# Side-chain swaps in a minibinder against a lipocalin-like protein

The target, a lipocalin-like domain-containing protein from Sphingobacterium: MKLIIITAAIFGLLFSCNEDSLVEGYNTNNEDRGNIIGQWELTHTSAFTNGVETFSTDIVPDCPTKKDYEEFRLDGTGRYYDFDKSCEDKGHDLKWSKSGNIISYGSGGFTEEILLLDKTTLKVKWKGSNTVYYIDTYKKR

The starting design, a 70-residue minibinder: MKISEKYKIFKKFDPKNRVYQIKPSKKPSEEDILELAEEIKEEKGAKKAKVVYPRPHRPRQFKIQLDPKA

A model of the two together, with the target as the first chain:
Amino acid sequence: MKLIIITAAIFGLLFSCNEDSLVEGYNTNNEDRGNIIGQWELTHTSAFTNGVETFSTDIVPDCPTKKDYEEFRLDGTGRYYDFDKSCEDKGHDLKWSKSGNIISYGSGGFTEEILLLDKTTLKVKWKGSNTVYYIDTYKKR
Amino acid sequence: MKISEKYKIFKKFDPKNRVYQIKPSKKPSEEDILELAEEIKEEKGAKKAKVVYPRPHRPRQFKIQLDPKA
């Protein structure tokens, strides 16, 4: 009695799946770590020329009942919600990725450096020119 | 035709910081943005007006900062 059972091929590897997927082992006990996924209201912007702050202002929304905000989604998509004075969303869809403290948008032609990301606050720096940069501050919704 | 009429610009002036928040009906050309800054500078009697772009991927949103004033 030597009949051999037909055994399906091993799938584990071909699924190389793995995953990949979730790239980072999330550490749930980190108290100051923020997660960029979610919705972030733009609250403040400032500009620096040659390292000196040249202006600083709180953001004043056009819509009296809705604030503008940026959304980052797990799948690398997102949207900037830009409400006009009639409170209609005139915003834009976006694609994003993050590597370390660098956020890249679209095909990677525009980037921002994360200066602070915790549970409630996101601050980013972005370059306007060789001598001018901006710092934008967001609060988690 | 003034740039503000060409684009049906919705604008909001913050007198404390002397900055306009600008949301035109569609993205203006860079030339038209600079001309709008000159229109606003002249309207307010300001000595300077500087265009400020919060982020390039927000093509309808920018600011025009006037000189500080007492």
């Amino acid at each position: 009695m030597k009949l051999i059972i037909i055994t399906a091929a091993i799938f584990g590897l071909l699924f190389s799946c793995n995953e990949d997927s979730l790239v980072e082992g999330y550490n749930t006990n980190n108290e100051d770590r923020g997660n960029i996924i979610g919705q972030w209201e733009l609250t403040h912007t400032s500009a620096f020329t040659n390292g000196v702050e040249t202006f600083s202002t709180d953001i004043v929304p056009d819509c009296p009942t809705k604030k503008d905000y940026e959304e980052f989604r797990l799948d690398g998509t997102g949207r900037y919600y830009d409400f006009d004075k009639s409170c209609e969303d005139k915003g834009h869809d976006l694609k994003w990725s993050k590597s370390g403290n660098i956020i890249s948008y679209g095909s990677g032609g525009f980037t921002e450096e994360i200066l602070l990301l915790d549970k409630t606050t996101l601050k980013v720096k972005w370059k306007g020119s060789n001598t001018v940069y901006y710092i934008d501050t967001y609060k988690k919704r | 035709m003034k740039i503000s009429e060409k684009y049906k610009i919705f604008k909001k002036f913050d007198p404390k910081n002397r900055v306009y928040q600008i949301k035109p009906s569609k993205k203006p050309s860079e030339e038209d943005i600079l001309e709008l800054a000159e229109e606003i500078k002249e309207e307010k009697g300001a000595k300077k007006a500087k265009v400020v772009y919060p982020r390039p991927h927000r093509p309808r949103q920018f600011k025009i900062q006037l000189d500080p004033k007492a």

The target site spanned strands bearing aromatic residues such as Phe55, Tyr80, Trp126 and Tyr134 and acidic ones such as Glu70, Glu112 and Asp136, together with loops around Asp62 and Asp82. All structures and binding effects here were computed, and only experiments could confirm them.

## Candidate 1: F10M

Swapping the binder's loop residue Phe10 for methionine decreased predicted affinity. A flexible chain replaced a rigid ring, but neither the starting design nor the candidate docked reliably, so contacts could not explain the decline.

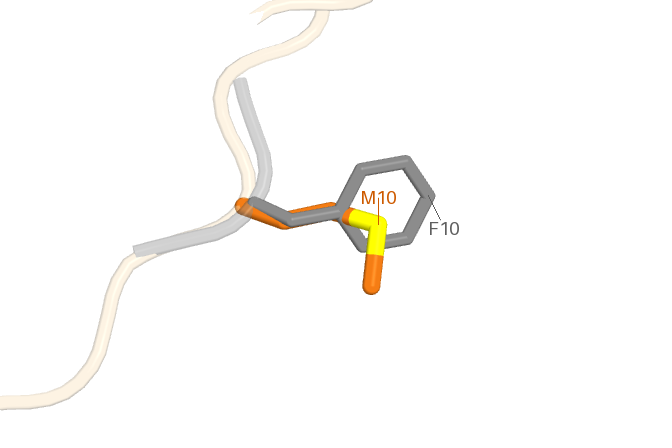
F10M with the old binder overlaid on the new pose, the old side chain gray and the new one orange; target residues, blue in these close-ups, are too distant to appear. Each close-up shows one of several predicted models, with close polar atoms joined by dashes; the description keeps to bonds found in a majority of the models.

## Candidate 2: Q21M

The strand swap Q21M underperformed the starting design in silico. Methionine gave up glutamine's hydrogen-bonding amide, and the binder's placement stayed uncertain.

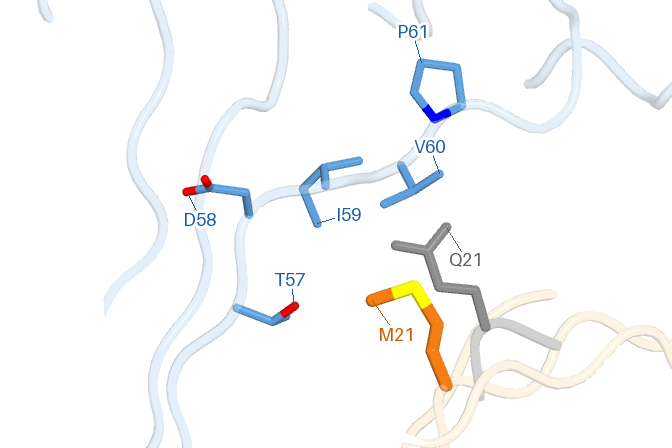
Q21M beside target residues Thr57 to Pro61.

## Candidate 3: K63R

Predicted affinity also fell with K63R, on another binder strand. Arginine kept the positive charge in a bulkier group, but there was still no dependable interface to interpret.

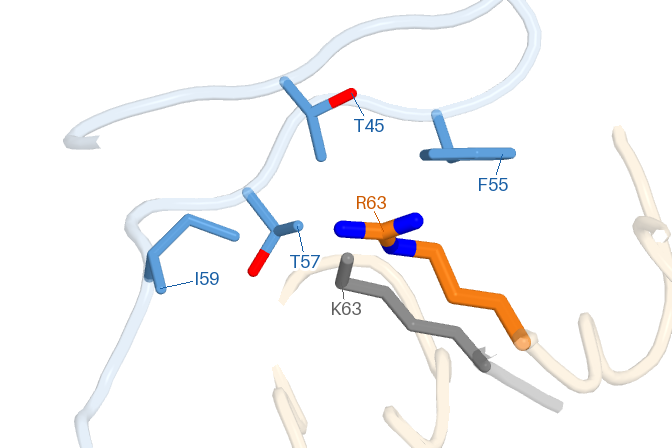
K63R with target Thr45, Phe55, Thr57 and Ile59.

## Candidate 4: K50H and R58P

Together, K50H on a strand and R58P in a loop lowered predicted affinity. The pair removed positive charge and constrained the loop backbone without settling the binder on the target. The starting design remained the best so far.

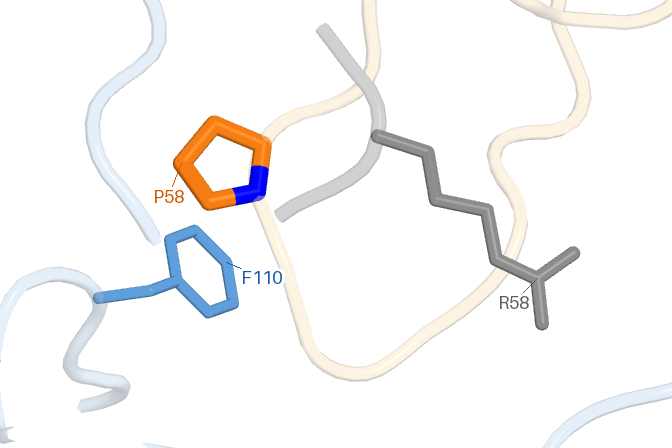
R58P near target Phe110, with the old binder overlaid on the new pose.

## Candidate 5: V52W

With V52W, predicted affinity increased sharply. The binder now adopted a well-defined pose, in which strand residue Trp52 lay against target Ala47, Thr54, Phe55, Val132 and Tyr134. The broad indole ring probably covered this largely hydrophobic patch as the small valine could not. The swap was carried forward.

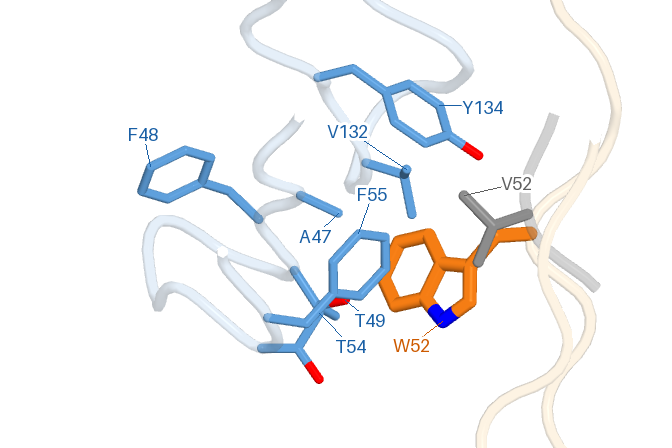
V52W among target Ala47, Thr54, Phe55, Val132 and Tyr134.

## Candidate 6: Q21M and R60K

Combining Q21M with R60K greatly underperformed the best design so far in silico, and the pose became uncertain. Binder Gln21 had touched target Val60 and hydrogen-bonded to its backbone, which methionine's side chain could not do. The binder's loop residue Arg60 had formed a salt bridge with target Asp82 and rested against Lys90; lysine kept the charge but had less reach. Either swap could have been responsible.

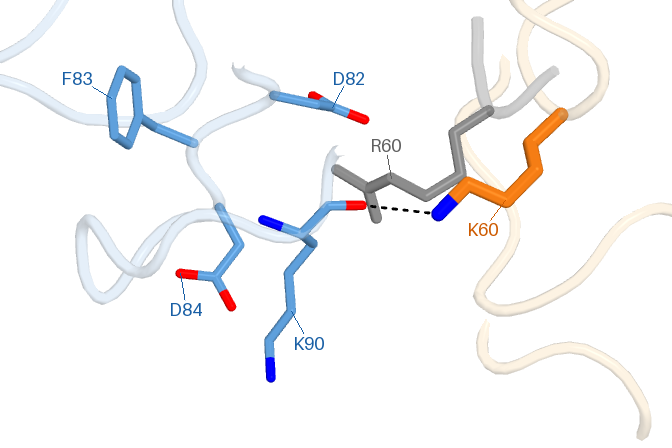
R60K with target Asp82, Phe83, Asp84 and Lys90.

## Candidate 7: K8N and R55K

The loop swaps K8N and R55K increased predicted affinity. Binder Lys8 had made no lasting contact, whereas Asn8 hydrogen-bonded to target Lys85 through both side chain and backbone, perhaps also easing repulsion between positive charges.

Binder Arg55 had lain against target Trp126 and Tyr134 and paired with Asp136. Lys55 kept Trp126 and Asp136, traded Tyr134 for Phe110, and added a salt bridge to Glu112 and a hydrogen bond to Tyr138. Its compact charged tip seemed to suit this acidic spot flanked by aromatic rings.

Elsewhere, binder His57 gained a hydrogen bond to target Glu70 and binder Arg60 a salt bridge to Asp62, while binder Pro59 left target His92. Both swaps were kept, their separate contributions unknown.

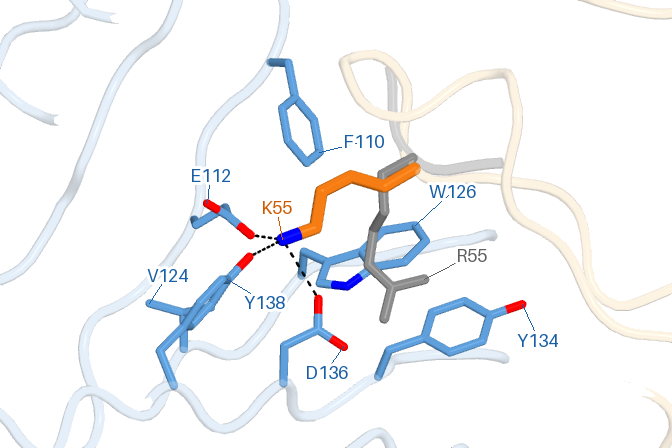
R55K amid target Phe110, Glu112, Trp126, Asp136 and Tyr138.

## Candidate 8: F10L and R58Y

A candidate carrying F10L and R58Y outperformed the best design so far in silico. Binder Phe10 had contacted target Pro61 and Asp62; the smaller Leu10 sat against Asp62 and Lys85. At binder position 58, tyrosine gave up arginine's salt bridges to target Glu70 and Asp136. It kept the contacts with Leu42 and Tyr80, added packing against Tyr138, and hydrogen-bonded to Glu70 and Tyr138. A ring with a polar tip plausibly suited these mixed surroundings.

Binder Lys12 also engaged target Pro61 and Asp62, and binder Gln21 bonded to target Thr57. Lost were the backbone hydrogen bonds from binder Asn8 to Lys85 and binder His57 to His92, and the binder's Arg60 bridge to Asp62. The swaps went forward as a pair.

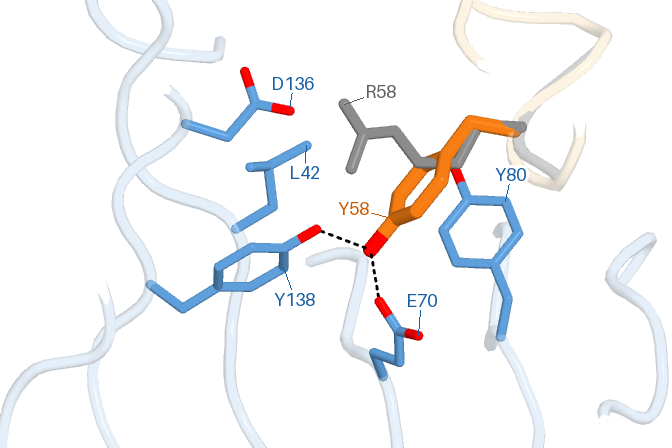
R58Y with target Leu42, Glu70, Tyr80, Asp136 and Tyr138.

## Candidate 9: R60Y and K63E

Predicted affinity dropped steeply with R60Y and K63E, and the binder no longer docked convincingly. Tyrosine could not replace the salt bridge from binder Arg60 to target Asp82. Glutamate reversed the charge of binder Lys63, which had lain along target Thr45, Phe55 and Thr57. Both changes made the binder less positive, probably a poor match for a site with so many acidic residues.

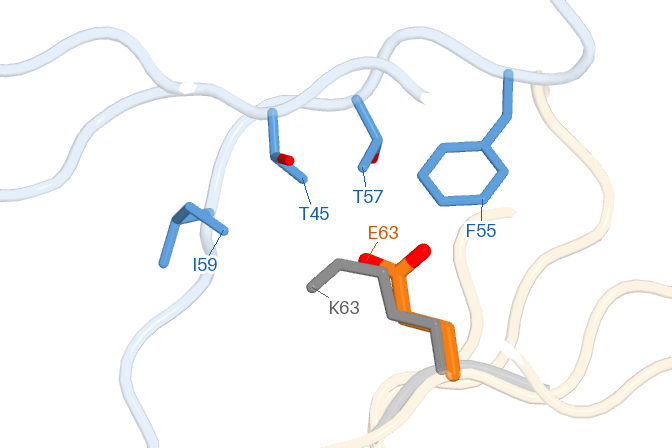
K63E overlaid on the earlier design's pose, with target Thr45, Phe55, Thr57 and Ile59.

## Candidate 10: L10F and V19I

Pairing L10F with V19I decreased predicted affinity. Binder Phe10 retained leucine's contact with target Asp62 but not with Lys85, while strand residue Ile19 touched target Phe55 just as valine had. Binder Lys12 lost target Pro61, and binder Gln65 lost its hydrogen bond to the target's Thr54 backbone. The added bulk may have nudged neighboring residues out of place.

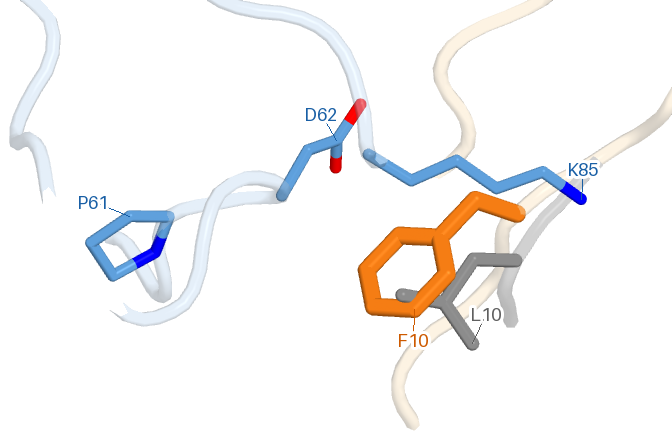
L10F with target Pro61, Asp62 and Lys85.

## Candidate 11: L10F and P54R

L10F combined with P54R underperformed by a wide margin in silico, leaving no reliable pose. Binder Leu10 had contacted target Asp62 and Lys85, whereas Pro54 had only grazed target Trp126. Proline restricts the backbone, so its removal may have loosened the binder's loop, though this pair could not establish the cause.

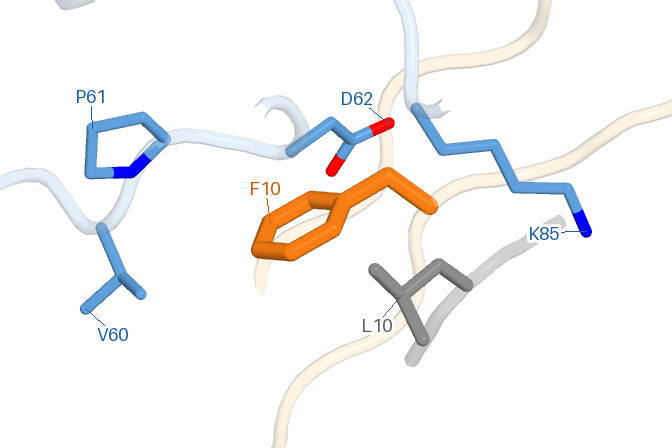
L10F overlaid on the earlier design's pose, with target Val60, Pro61, Asp62 and Lys85.

## Candidate 12: P54E and K55R

The adjacent swaps P54E and K55R caused a large decrease in predicted affinity, and the docking became uncertain. Glutamate replaced the binder's rigid proline with a negative charge, while arginine altered the side chain that had bridged target Glu112 and Asp136. Arg55 had been compatible with a defined pose earlier, which cast some suspicion on Glu54.

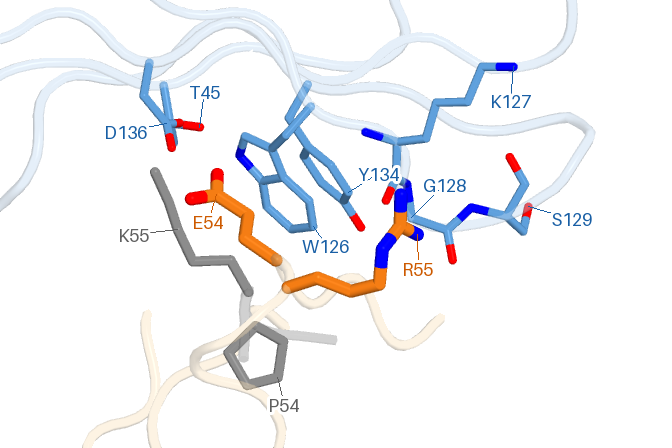
P54E and K55R overlaid on the earlier design's pose, with target Thr45, Trp126, Tyr134 and Asp136.

## Candidate 13: N8I and Q65D

With N8I and Q65D, the candidate fell far behind in silico and had no dependable placement. Isoleucine could not reproduce the hydrogen bond from binder Asn8 to target Lys85. The binder's strand residue Gln65 had bonded to both the backbone and side chain of target Thr54; aspartate, shorter and lacking a side-chain donor, was probably a poor substitute.

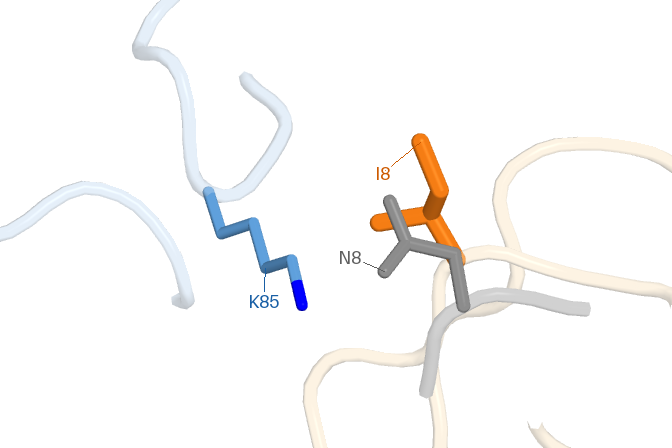
N8I overlaid on the earlier design's pose, beside target Lys85.

## Candidate 14: K23R and W52M

Predicted affinity decreased markedly with K23R and W52M, and the defined pose disappeared. The binder's loop residue Lys23 had touched target Asp62, bridged Asp68 and Asp82, and bonded to the Phe83 backbone, an arrangement that arginine's wider tip might not fit. Methionine also removed the binder's Trp52 ring from the patch around target Phe55 and Tyr134. Either change could have sufficed.

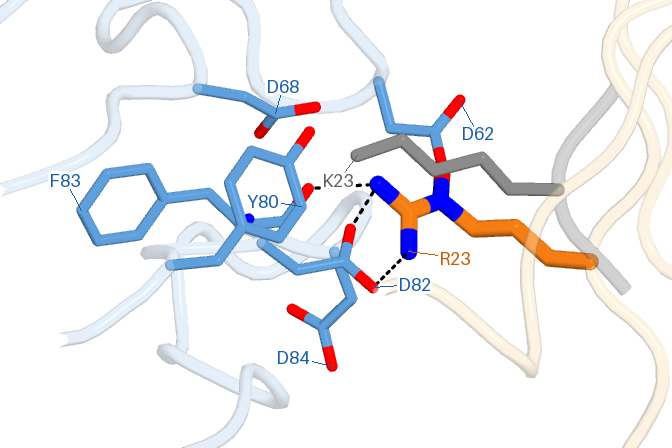
K23R with target Asp62, Asp68, Asp82 and Phe83.

## Candidate 15: L10Y and Y58H

L10Y and Y58H left predicted affinity essentially unchanged. Binder Tyr10 only brushed target Asp62 and Lys85, where leucine had packed. Binder His58 kept the hydrogen bond to target Glu70 and the contact with Tyr80, but lost Leu42 and Tyr138. The retained interactions may have been the more important ones, although the contacts did not fully explain the tie. Neither swap was adopted.

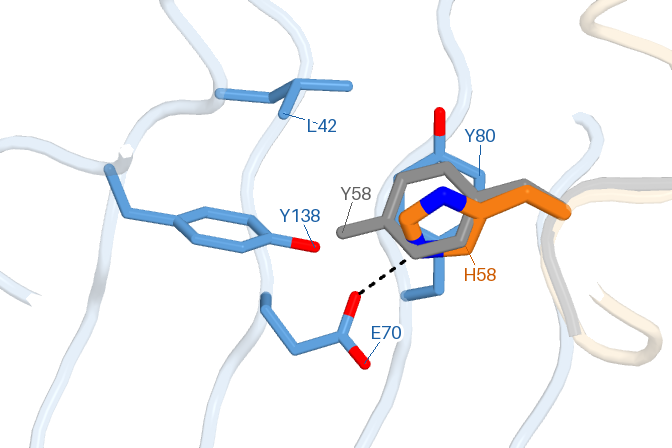
Y58H with target Leu42, Glu70, Tyr80 and Tyr138.

## Candidate 16: P54R

On its own, P54R greatly decreased predicted affinity. Where binder Pro54 had skimmed target Trp126, arginine made only glancing contact with Leu42, Trp126 and Tyr134, and binder Lys12 lost target Pro61. Such small differences hardly explained the drop. Since candidates with either charge at position 54 fared badly, proline's likely role was to shape the loop between binder Trp52 and Lys55.

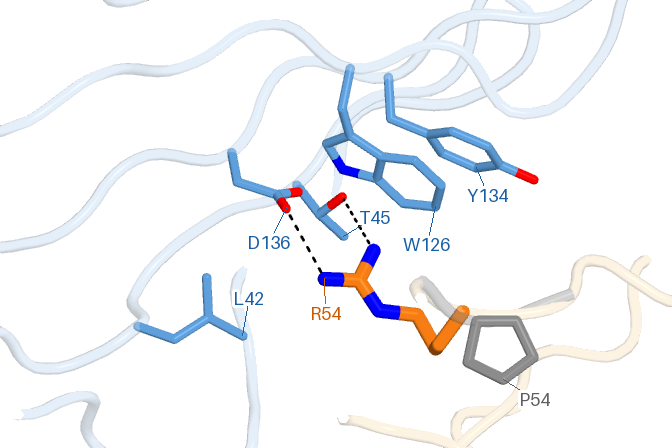
P54R with target Leu42, Thr45, Trp126, Tyr134 and Asp136.

## Candidate 17: Y53F

The loop swap Y53F underperformed in silico. Binder Tyr53 had made a backbone hydrogen bond to target Tyr134, whereas Phe53 merely grazed Trp126 and Tyr134. The binder's Leu10, Pro59 and Gln61 also lost their respective contacts with target Asp62, His92 and Asp68. The deleted hydroxyl had not made that backbone bond, so its effect was probably indirect.

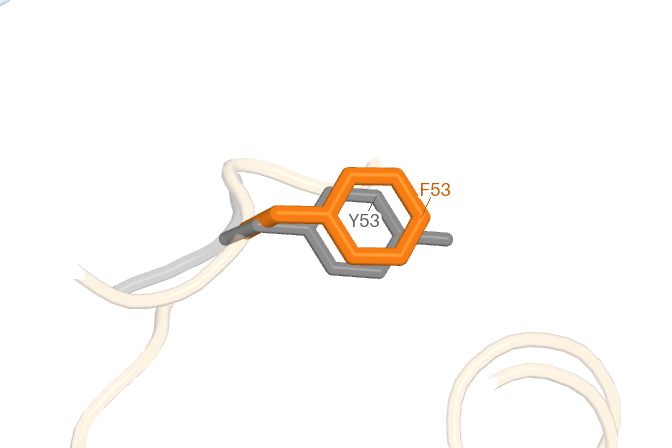
Y53F, with no target residue near enough to be drawn.

## Candidate 18: L10F and Q65L

Predicted affinity fell heavily with L10F and Q65L, and no reliable pose remained. Phenylalanine replaced the binder leucine that had contacted target Asp62 and Lys85, while Leu65 lacked the amide that had bonded to target Thr54. Both candidates that altered binder Gln65 lost their pose, suggesting that its amide mattered, but neither changed it alone.

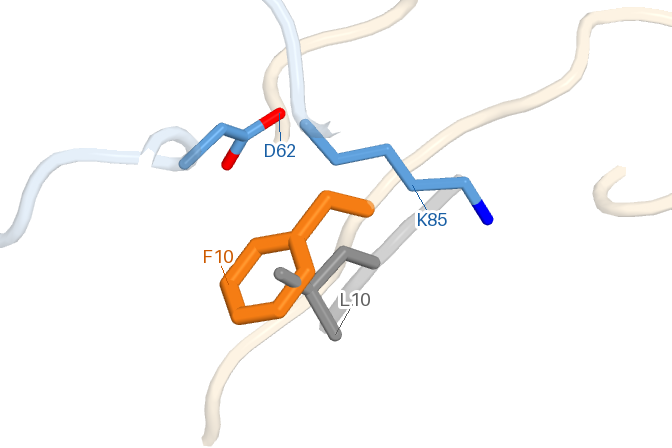
L10F overlaid on the earlier design's pose, with target Asp62 and Lys85.

## The resulting design

Candidate 8 was the best overall, with a confidently modelled interface and far higher predicted affinity than the start. It carried K8N, F10L, V52W, R55K and R58Y.

Its sequence: MKISEKYNILKKFDPKNRVYQIKPSKKPSEEDILELAEEIKEEKGAKKAKVWYPKPHYPRQFKIQLDPKA

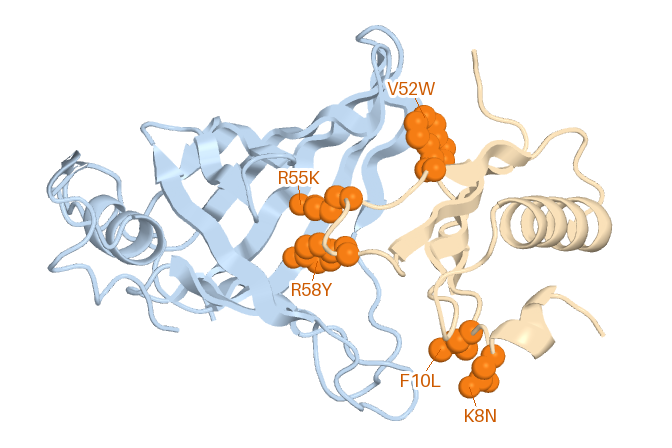
The final complex, with the target pale blue, the binder pale orange and the changed side chains as orange spheres.

## What the predictions favor at this site

The clearest preference was for a large aromatic residue at binder position 52, where tryptophan covered the patch around target Phe55, Val132 and Tyr134. Single swaps also supported keeping binder Tyr53 and Pro54, which made little direct contact but probably organized the loop.

Paired swaps gave less certain guidance. The predictions favored positive side chains facing the target's acidic groups: binder Lys55 at Glu112 and Asp136, Lys23 at Asp68 and Asp82, and Arg60 at Asp82. Binder position 58 suited a ring able to hydrogen-bond to target Glu70, either tyrosine or possibly histidine. Amides at binder positions 8, 21 and 65 supplied hydrogen bonds to target Lys85, the Thr57 to Val60 stretch and Thr54, respectively. Binder Leu10 and Lys63 added packing, though position 10 appeared to allow some variety.

The changes to avoid, on these predictions, were shrinking Trp52, replacing Pro54 with a charged residue, removing the Tyr53 hydroxyl, trading the interface amides for hydrophobic groups, and introducing negative charge. Even lysine and arginine could not be assumed to be interchangeable.